# Reading a minibinder interface, change by change

The starting design is a 64-residue minibinder that lays two helices against a largely helical surface of its target, an M22 (O-sialoglycoprotein endopeptidase) family peptidase from the Terrabacteria group. All structures and shifts in binding described here are computed, and none has been checked by experiment.

Target sequence: MYTLFIDTHYTELRLALFKNNEVWDQFIKCEGKHSEIFIPLLEELLEKNCVTFDDLSGIIIINGPGSFTGVRIGVVVSKLISYCKSVPLKVISYLQALALKYDNECLVGFKDRNGMFVGRFDKDHELIGDYFYLCNQELEDYPENIIEDEEINLDMVYQYLQNKSAVEPHFVKPIYVKKIEVDND

Starting design: MSEEKKKIIEQVKKAIQLFKIDAEAFGIDEEEEKEQKKILKDLLMFIFGIDPEELEEIIEEEEN

Computed backbone of the complex, before any changes:
């Protein structure tokens, strides 16, 4: 009946519950260490809504890219819940989640302190090629337009994933993005 | 020990092994390892209601 959404990829921690195909409740925290606040917030979200792990019919996890530590925490927790409670697990990258808002082939990116994570997506929101990272210097001279974004639409993510198969928990991994080498050297 | 408790302990051990495999794959430093172990403990207590001291014993056993 309920689907749990988990996003810990960067500085924001976002937990959400879907009921009847709609966002039912959510917590967004922009401060504190994910490792210290995650489980208490998850407990609070579930208890507030009178939901147990046995009431979960799905988990959606953002598997990055982003902070290595942040992404790993979300991925590990989602895999453990899915494994321990036999809850179907579905995965989407943060960049693909952002790309759902755009109907044309485009480059979508989100910034961290040192640069930008980028992906190219077709009109059906599927990744073309690989994710990559541009440091701030490379970004200043990048020849193509990149749509910078930081706000996903949870309803779009849920609807997009309705037609996707659940994945085996032990195959779910954080997205690892290689730094783009500077061509002029 | 009851059959129910034996099943819970087996599930906890398997969850710890999944956690260890992921941690090794990502090469975490000492501070991160401590933080992630805290999440593991809190989550397993939340999921299974297992006693904190018993969980510590299982974790120590599995680290060998």
């Amino acid at each position: 009946m309920y689907t749990l959404f988990i996003d810990t990829h960067y500085t924001e921690l976002r937990l959400a519950l879907f009921k009847n195909n709609e966002v039912w409740d959510q917590f967004i925290k922009c401060e504190g260490k994910h490792s210290e606040i995650f489980i208490p917030l998850l407990e609070e979200l579930l208890e507030k809504n009178c939901v147990t792990f046995d009431d979960l019919s799905g988990i959606i996890i953002i598997n990055g890219p982003g902070s290595f530590t942040g992404v790993r925490i979300g991925v590990v927790v989602s895999k453990l819940i899915s494994y321990c409670k036999s809850v179907p697990l579905k995965v989407i990258s943060y960049l693909q989640a952002l790309a759902l808002k755009y109907d044309n082939e485009c480059l979508v990116g989100f910034k961290d302190r040192n640069g930008m994570f980028v992906g190219r997506f077709d009109k059906d929101h599927e990744l073309i090629g690989d994710y990559f990272y541009l440091c701030n210097q490379e970004l200043e001279d990048y020849p193509e337009n990149i749509i910078e974004d930081e706000e996903i639409n949870l309803d779009m993510v849920y609807q997009y994933l309705q037609n996707k198969s659940a994945v085996e928990p032990h195959f779910v991994k954080p997205i690892y993005v290689k730094k783009i080498e500077v061509d002029n050297d | 020990m009851s059959e129910e408790k034996k099943k819970i302990i087996e599930q906890v051990k398997k969850a710890i092994q999944l956690f260890k495999i992921d941690a090794e794959a990502f090469g975490i430093d000492e501070e991160e390892e401590k933080e992630q172990k805290k999440i593991l403990k809190d989550l397993l207590m939340f999921i299974f209601g297992i006693d904190p001291e018993e969980l510590e014993e299982i974790i120590e056993e599995e680290e060998n």

The binder's first helix brings Leu18 and Phe19 against the target's Val76, Leu80 and Tyr83. Its second helix sets Ile39, Leu43, Phe46 and Ile47, followed by Phe48, along a mostly nonpolar stretch that includes target Ile39, Phe53, Ile81 and Cys84. Binder acids form salt bridges with target Lys33, Arg72 and Lys79.

## 1. p.Glu35Trp

What happens when an acid in the binder's second helix becomes a large aromatic residue? Predicted affinity stays about the same. The mutant gives up a salt bridge to target Lys33, stays against Ser35 and reaches Thr69 and Ile73, while binder Ile39 loses contact with target Ile39 and Ile73. The new surface may simply offset these losses, and Glu35 stays.

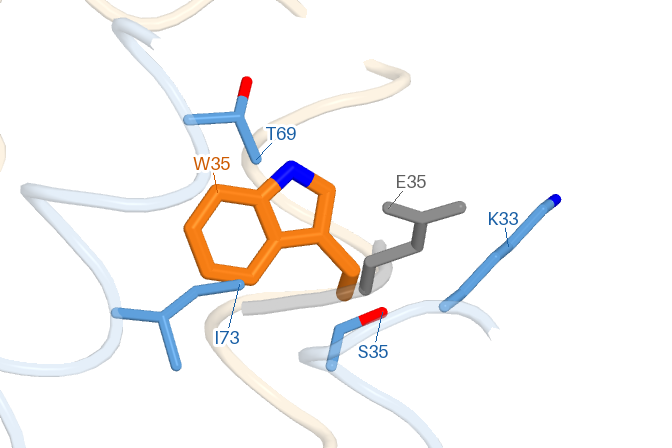
The site of p.Glu35Trp, with the old side chain in gray, the new one in orange and target Lys33, Ser35, Thr69 and Ile73 in blue. Here and below, any dashes link polar atoms that lie close in one sampled model; the text counts only contacts that most of the models share.

## 2. p.Phe19Asp

How does the first helix respond to an acid in place of a ring? The change is predicted to be harmful. Phe19 rests on target Val76, whereas Asp19 pairs with target Arg72, and binder Glu32 loses its own bridge to that arginine. The mutant seems to trade away nonpolar cover just to give Arg72 a different partner, so Phe19 is kept.

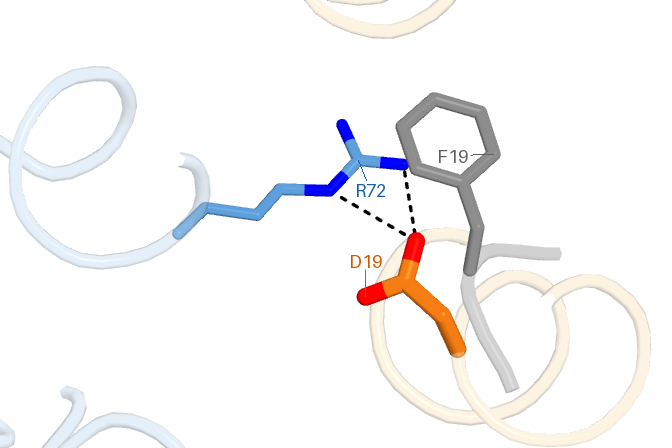
The site of p.Phe19Asp near target Arg72, with the old binder superimposed on the new pose.

## 3. p.Leu43Phe

What does a ring do in place of this second-helix leucine? Predicted affinity falls sharply. Leu43 nestles among target Ile39, Val77, Leu80 and Ile81. Phenylalanine misses Val77, binder Ile47 comes away from target Ile81 and Cys84, and binder Phe19 from Val76. The rigid ring probably fits this hollow poorly and unsettles its neighbours. Leucine remains.

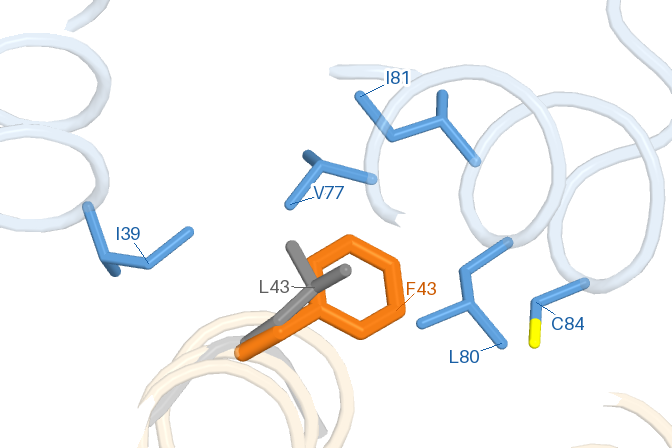
The site of p.Leu43Phe among target Ile39, Val77, Leu80, Ile81 and Cys84.

## 4. p.Asp42Glu

Does it matter if the preceding acid grows by one carbon? The change is predicted to be harmless, but brings no benefit and is not adopted. Either acid lies against target Ile39, which offers no charge to reach for. Binder Phe19 loses touch with target Val76 here too, suggesting that this contact alone does not decide an outcome.

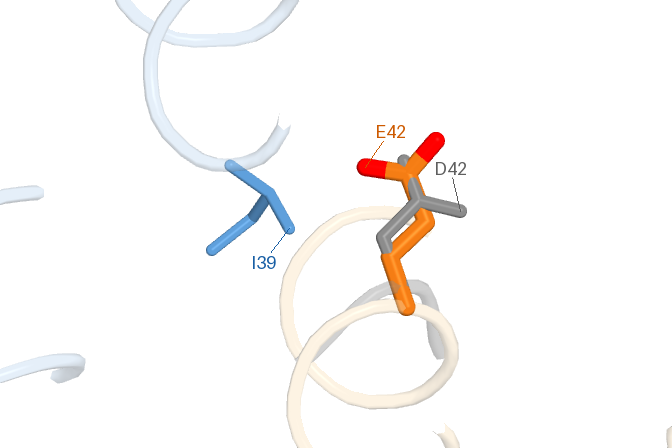
The site of p.Asp42Glu beside target Ile39.

## 5. p.Ala15Val

What comes of enlarging a small residue in the first helix? The result is a predicted loss. Ala15 only grazes target Leu80, Tyr83 and Cys84. Valine presses on Leu80 and Tyr83, but binder Lys14 leaves Tyr83 and binder Phe19 leaves Val76. The branched side chain may act as a wedge, and it also favors helices less than alanine, which stays.

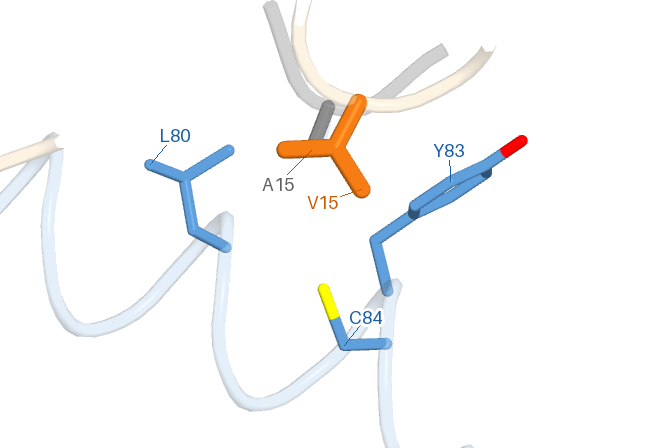
The site of p.Ala15Val facing target Leu80, Tyr83 and Cys84.

## 6. p.Asp51Ser

What follows from removing a charge in the loop after the second helix? Predicted affinity holds roughly level. Neither residue makes lasting contact with the target, which probably explains the indifference, although binder Phe19 again slips off target Val76. The best design so far is still the starting one.

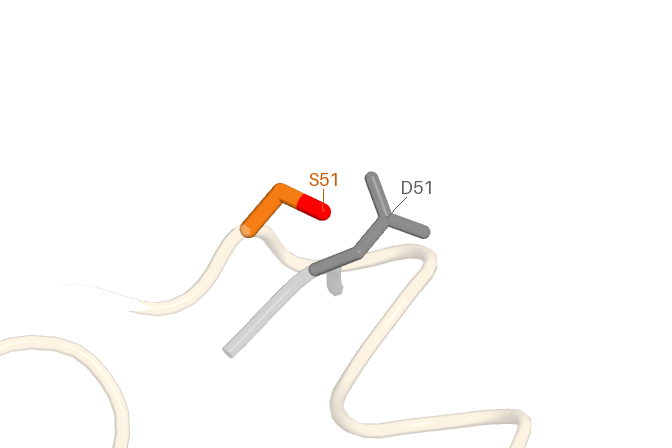
The site of p.Asp51Ser, with no target residue near enough to draw.

## 7. p.Leu18Phe

How does a ring fare in place of this first-helix leucine? Predicted affinity rises. Leu18 touches target Leu80 and Tyr83; phenylalanine keeps both and extends to Lys79, Pro169 and His170. There appears to be room here for a broad, flat side chain that covers more of the target without displacing other contacts. This mutant becomes the best design so far.

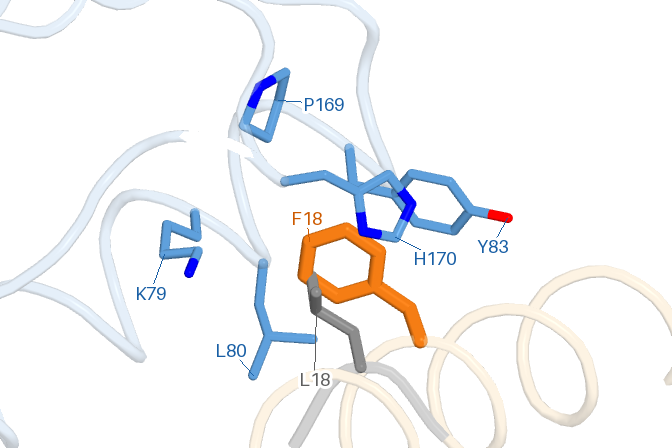
The site of p.Leu18Phe with target Lys79, Leu80, Tyr83, Pro169 and His170.

## 8. p.Asp22Asn

What if an acid one turn further along becomes its neutral amide? The change is predicted to be helpful. The salt bridge to target Lys79 gives way to a hydrogen bond and close packing with the same lysine. Binder Phe26 also gains target Val75 and Val76, and its backbone hydrogen bond switches from target Arg72 to Tyr176. An amide costs less to strip of water than an acid, which may let this end of the helix settle more snugly. Asn22 is carried forward with Phe18.

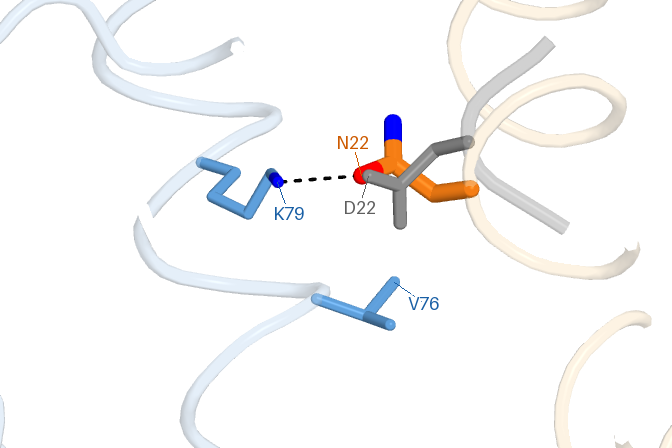
The site of p.Asp22Asn near target Val76 and Lys79.

## 9. p.Glu35Asp

Does shortening the acid at binder position 35 make a difference? Predicted affinity hardly moves. Aspartate keeps the bridge to target Lys33 and adds contact with target Ser35. Since tryptophan gave a similar result, this position seems tolerant in both size and charge. Glu35 is retained.

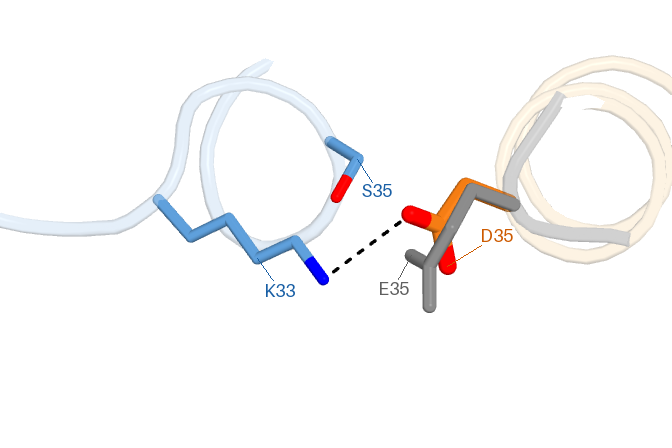
The site of p.Glu35Asp beside target Lys33 and Ser35.

## 10. p.Lys14Arg

What about exchanging one positive residue for another in the first helix? The change is predicted to be neutral. In the best design so far, Lys14 merely brushes target Tyr83, and arginine does likewise. So light a contact presumably cannot distinguish them, and lysine stays.

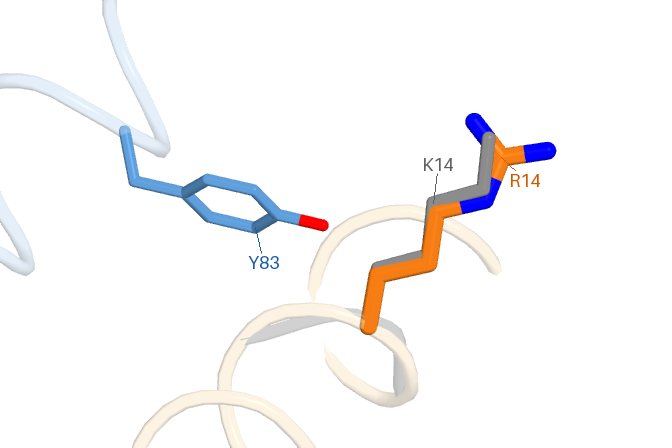
The site of p.Lys14Arg next to target Tyr83.

## 11. p.Leu43Met

How does a flexible, unbranched side chain do at binder position 43? It brings a predicted loss. Methionine keeps target Ile39, Val77 and Ile81 but exchanges Leu80 for Leu42. Binder Phe26 loses its hydrogen bond to target Tyr176, and binder Glu32 its contact with Thr69. Together with the phenylalanine mutant, this suggests that the hollow selects for leucine's shape as well as its oily character. Leu43 is kept.

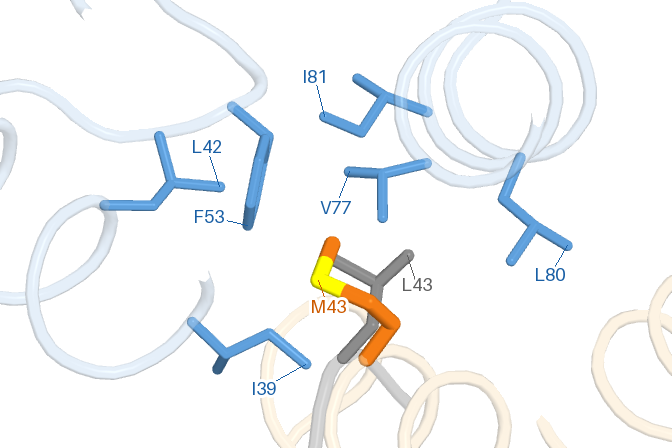
The site of p.Leu43Met among target Ile39, Leu42, Phe53, Val77, Leu80 and Ile81.

## 12. p.Phe48Asp

What happens when the ring at the end of the second helix becomes an acid? Predicted affinity falls steeply. Phe48 covers target Cys84, while aspartate finds no stable partner on the target. Binder Gln11 and Lys14 move onto target Cys84 and Tyr83, and the bond from binder Phe26 to target Tyr176 disappears. A small, charged group is probably a poor substitute for a ring on this nonpolar patch, so the mutant is set aside.

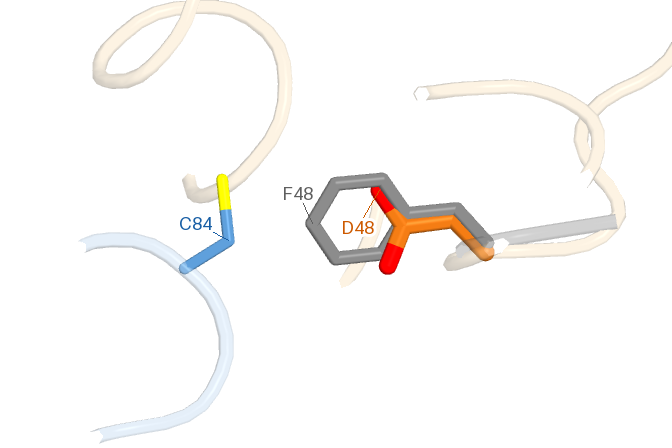
The site of p.Phe48Asp near target Cys84.

## 13. p.Phe48Tyr

And if that same ring acquires a hydroxyl? The change is predicted to be harmless. Tyrosine still lies on target Cys84, though binder Ile47 loses target Ile81. The contrast with aspartate suggests that the ring is what counts and that a polar tip is tolerated. With nothing gained, Phe48 stays.

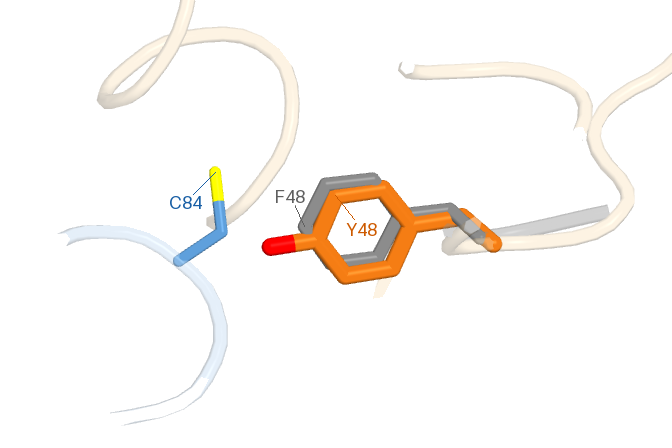
The site of p.Phe48Tyr beside target Cys84.

## 14. p.Glu32Asp

What does shortening an acid early in the second helix do? Predicted affinity falls. Glu32 lies along target Thr69 and Arg72 and forms a salt bridge with the arginine. Aspartate keeps the bridge and hydrogen-bonds to Thr69, but loses that packing. Despite new contacts elsewhere, binder Ile28 also leaves target Arg72, and binder Leu40 leaves Leu80. Glutamate's length seems to matter beyond its charge, and it is retained.

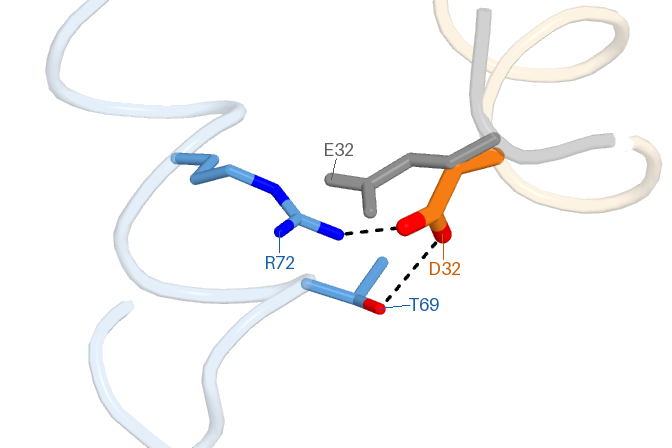
The site of p.Glu32Asp with target Thr69 and Arg72.

## 15. p.Ala23Val

What results from enlarging an alanine late in the first helix? The outcome is a predicted gain, and the change is kept. Neither alanine nor valine holds a contact with the target. Binder Phe26 shifts from target Arg72 to Lys79, binder Gln36 meets target Ile73, and binder Glu35 loses its bridge to target Lys33. Valine may adjust how the binder's helices sit together, but the contacts give no clear explanation.

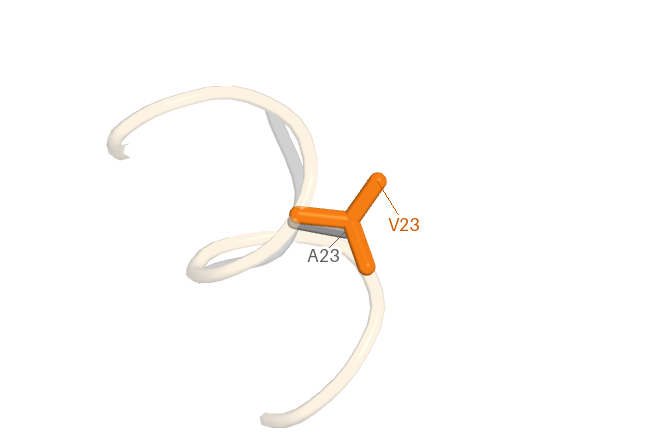
The site of p.Ala23Val, where no target residue lies close enough to be shown.

## The resulting design

The best design overall combines p.Leu18Phe, p.Asp22Asn and p.Ala23Val. Its predicted affinity is far above that of the starting design, and its interface is modelled with confidence.

Final design: MSEEKKKIIEQVKKAIQFFKINVEAFGIDEEEEKEQKKILKDLLMFIFGIDPEELEEIIEEEEN

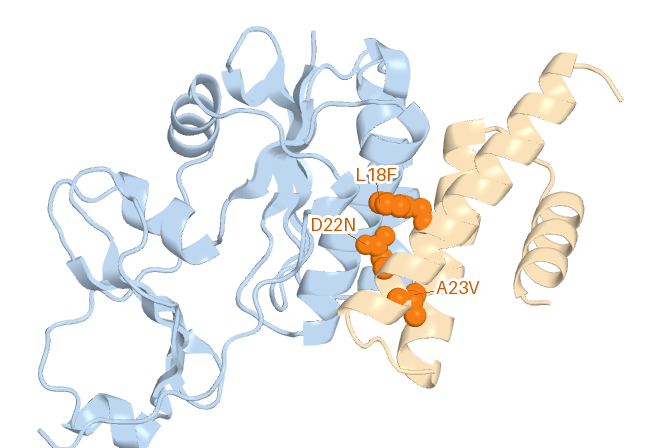
The whole final complex, with the target in pale blue, the binder in pale orange and the side chains that differ from the start as orange spheres.

## What this target wants

The predictions favor a well-fitted nonpolar core around target Val76, Val77, Leu80, Ile81, Tyr83 and Cys84. On the binder, that means leucine at 43, phenylalanine at 18 and 19, and phenylalanine or tyrosine at 48. Binder Phe26, Ile39, Phe46 and Ile47 also make broad contact, though no mutant tests them directly.

Around that core, the predictions favor neutral asparagine at binder position 22, facing target Lys79, and glutamate at 32, long enough to lie against target Thr69 while pairing with Arg72. Alanine is preferred to valine at binder position 15, and valine to alanine at 23, apparently for indirect reasons. Binder positions 14, 35, 42 and 51 tolerate the changes tried.

The predictions argue against acids in place of the binder's rings at 19 and 48, reshaping Leu43, crowding position 15 and shortening Glu32. They also discourage choosing a residue for a salt bridge alone, since on this surface the fit of the whole side chain appears to count for more.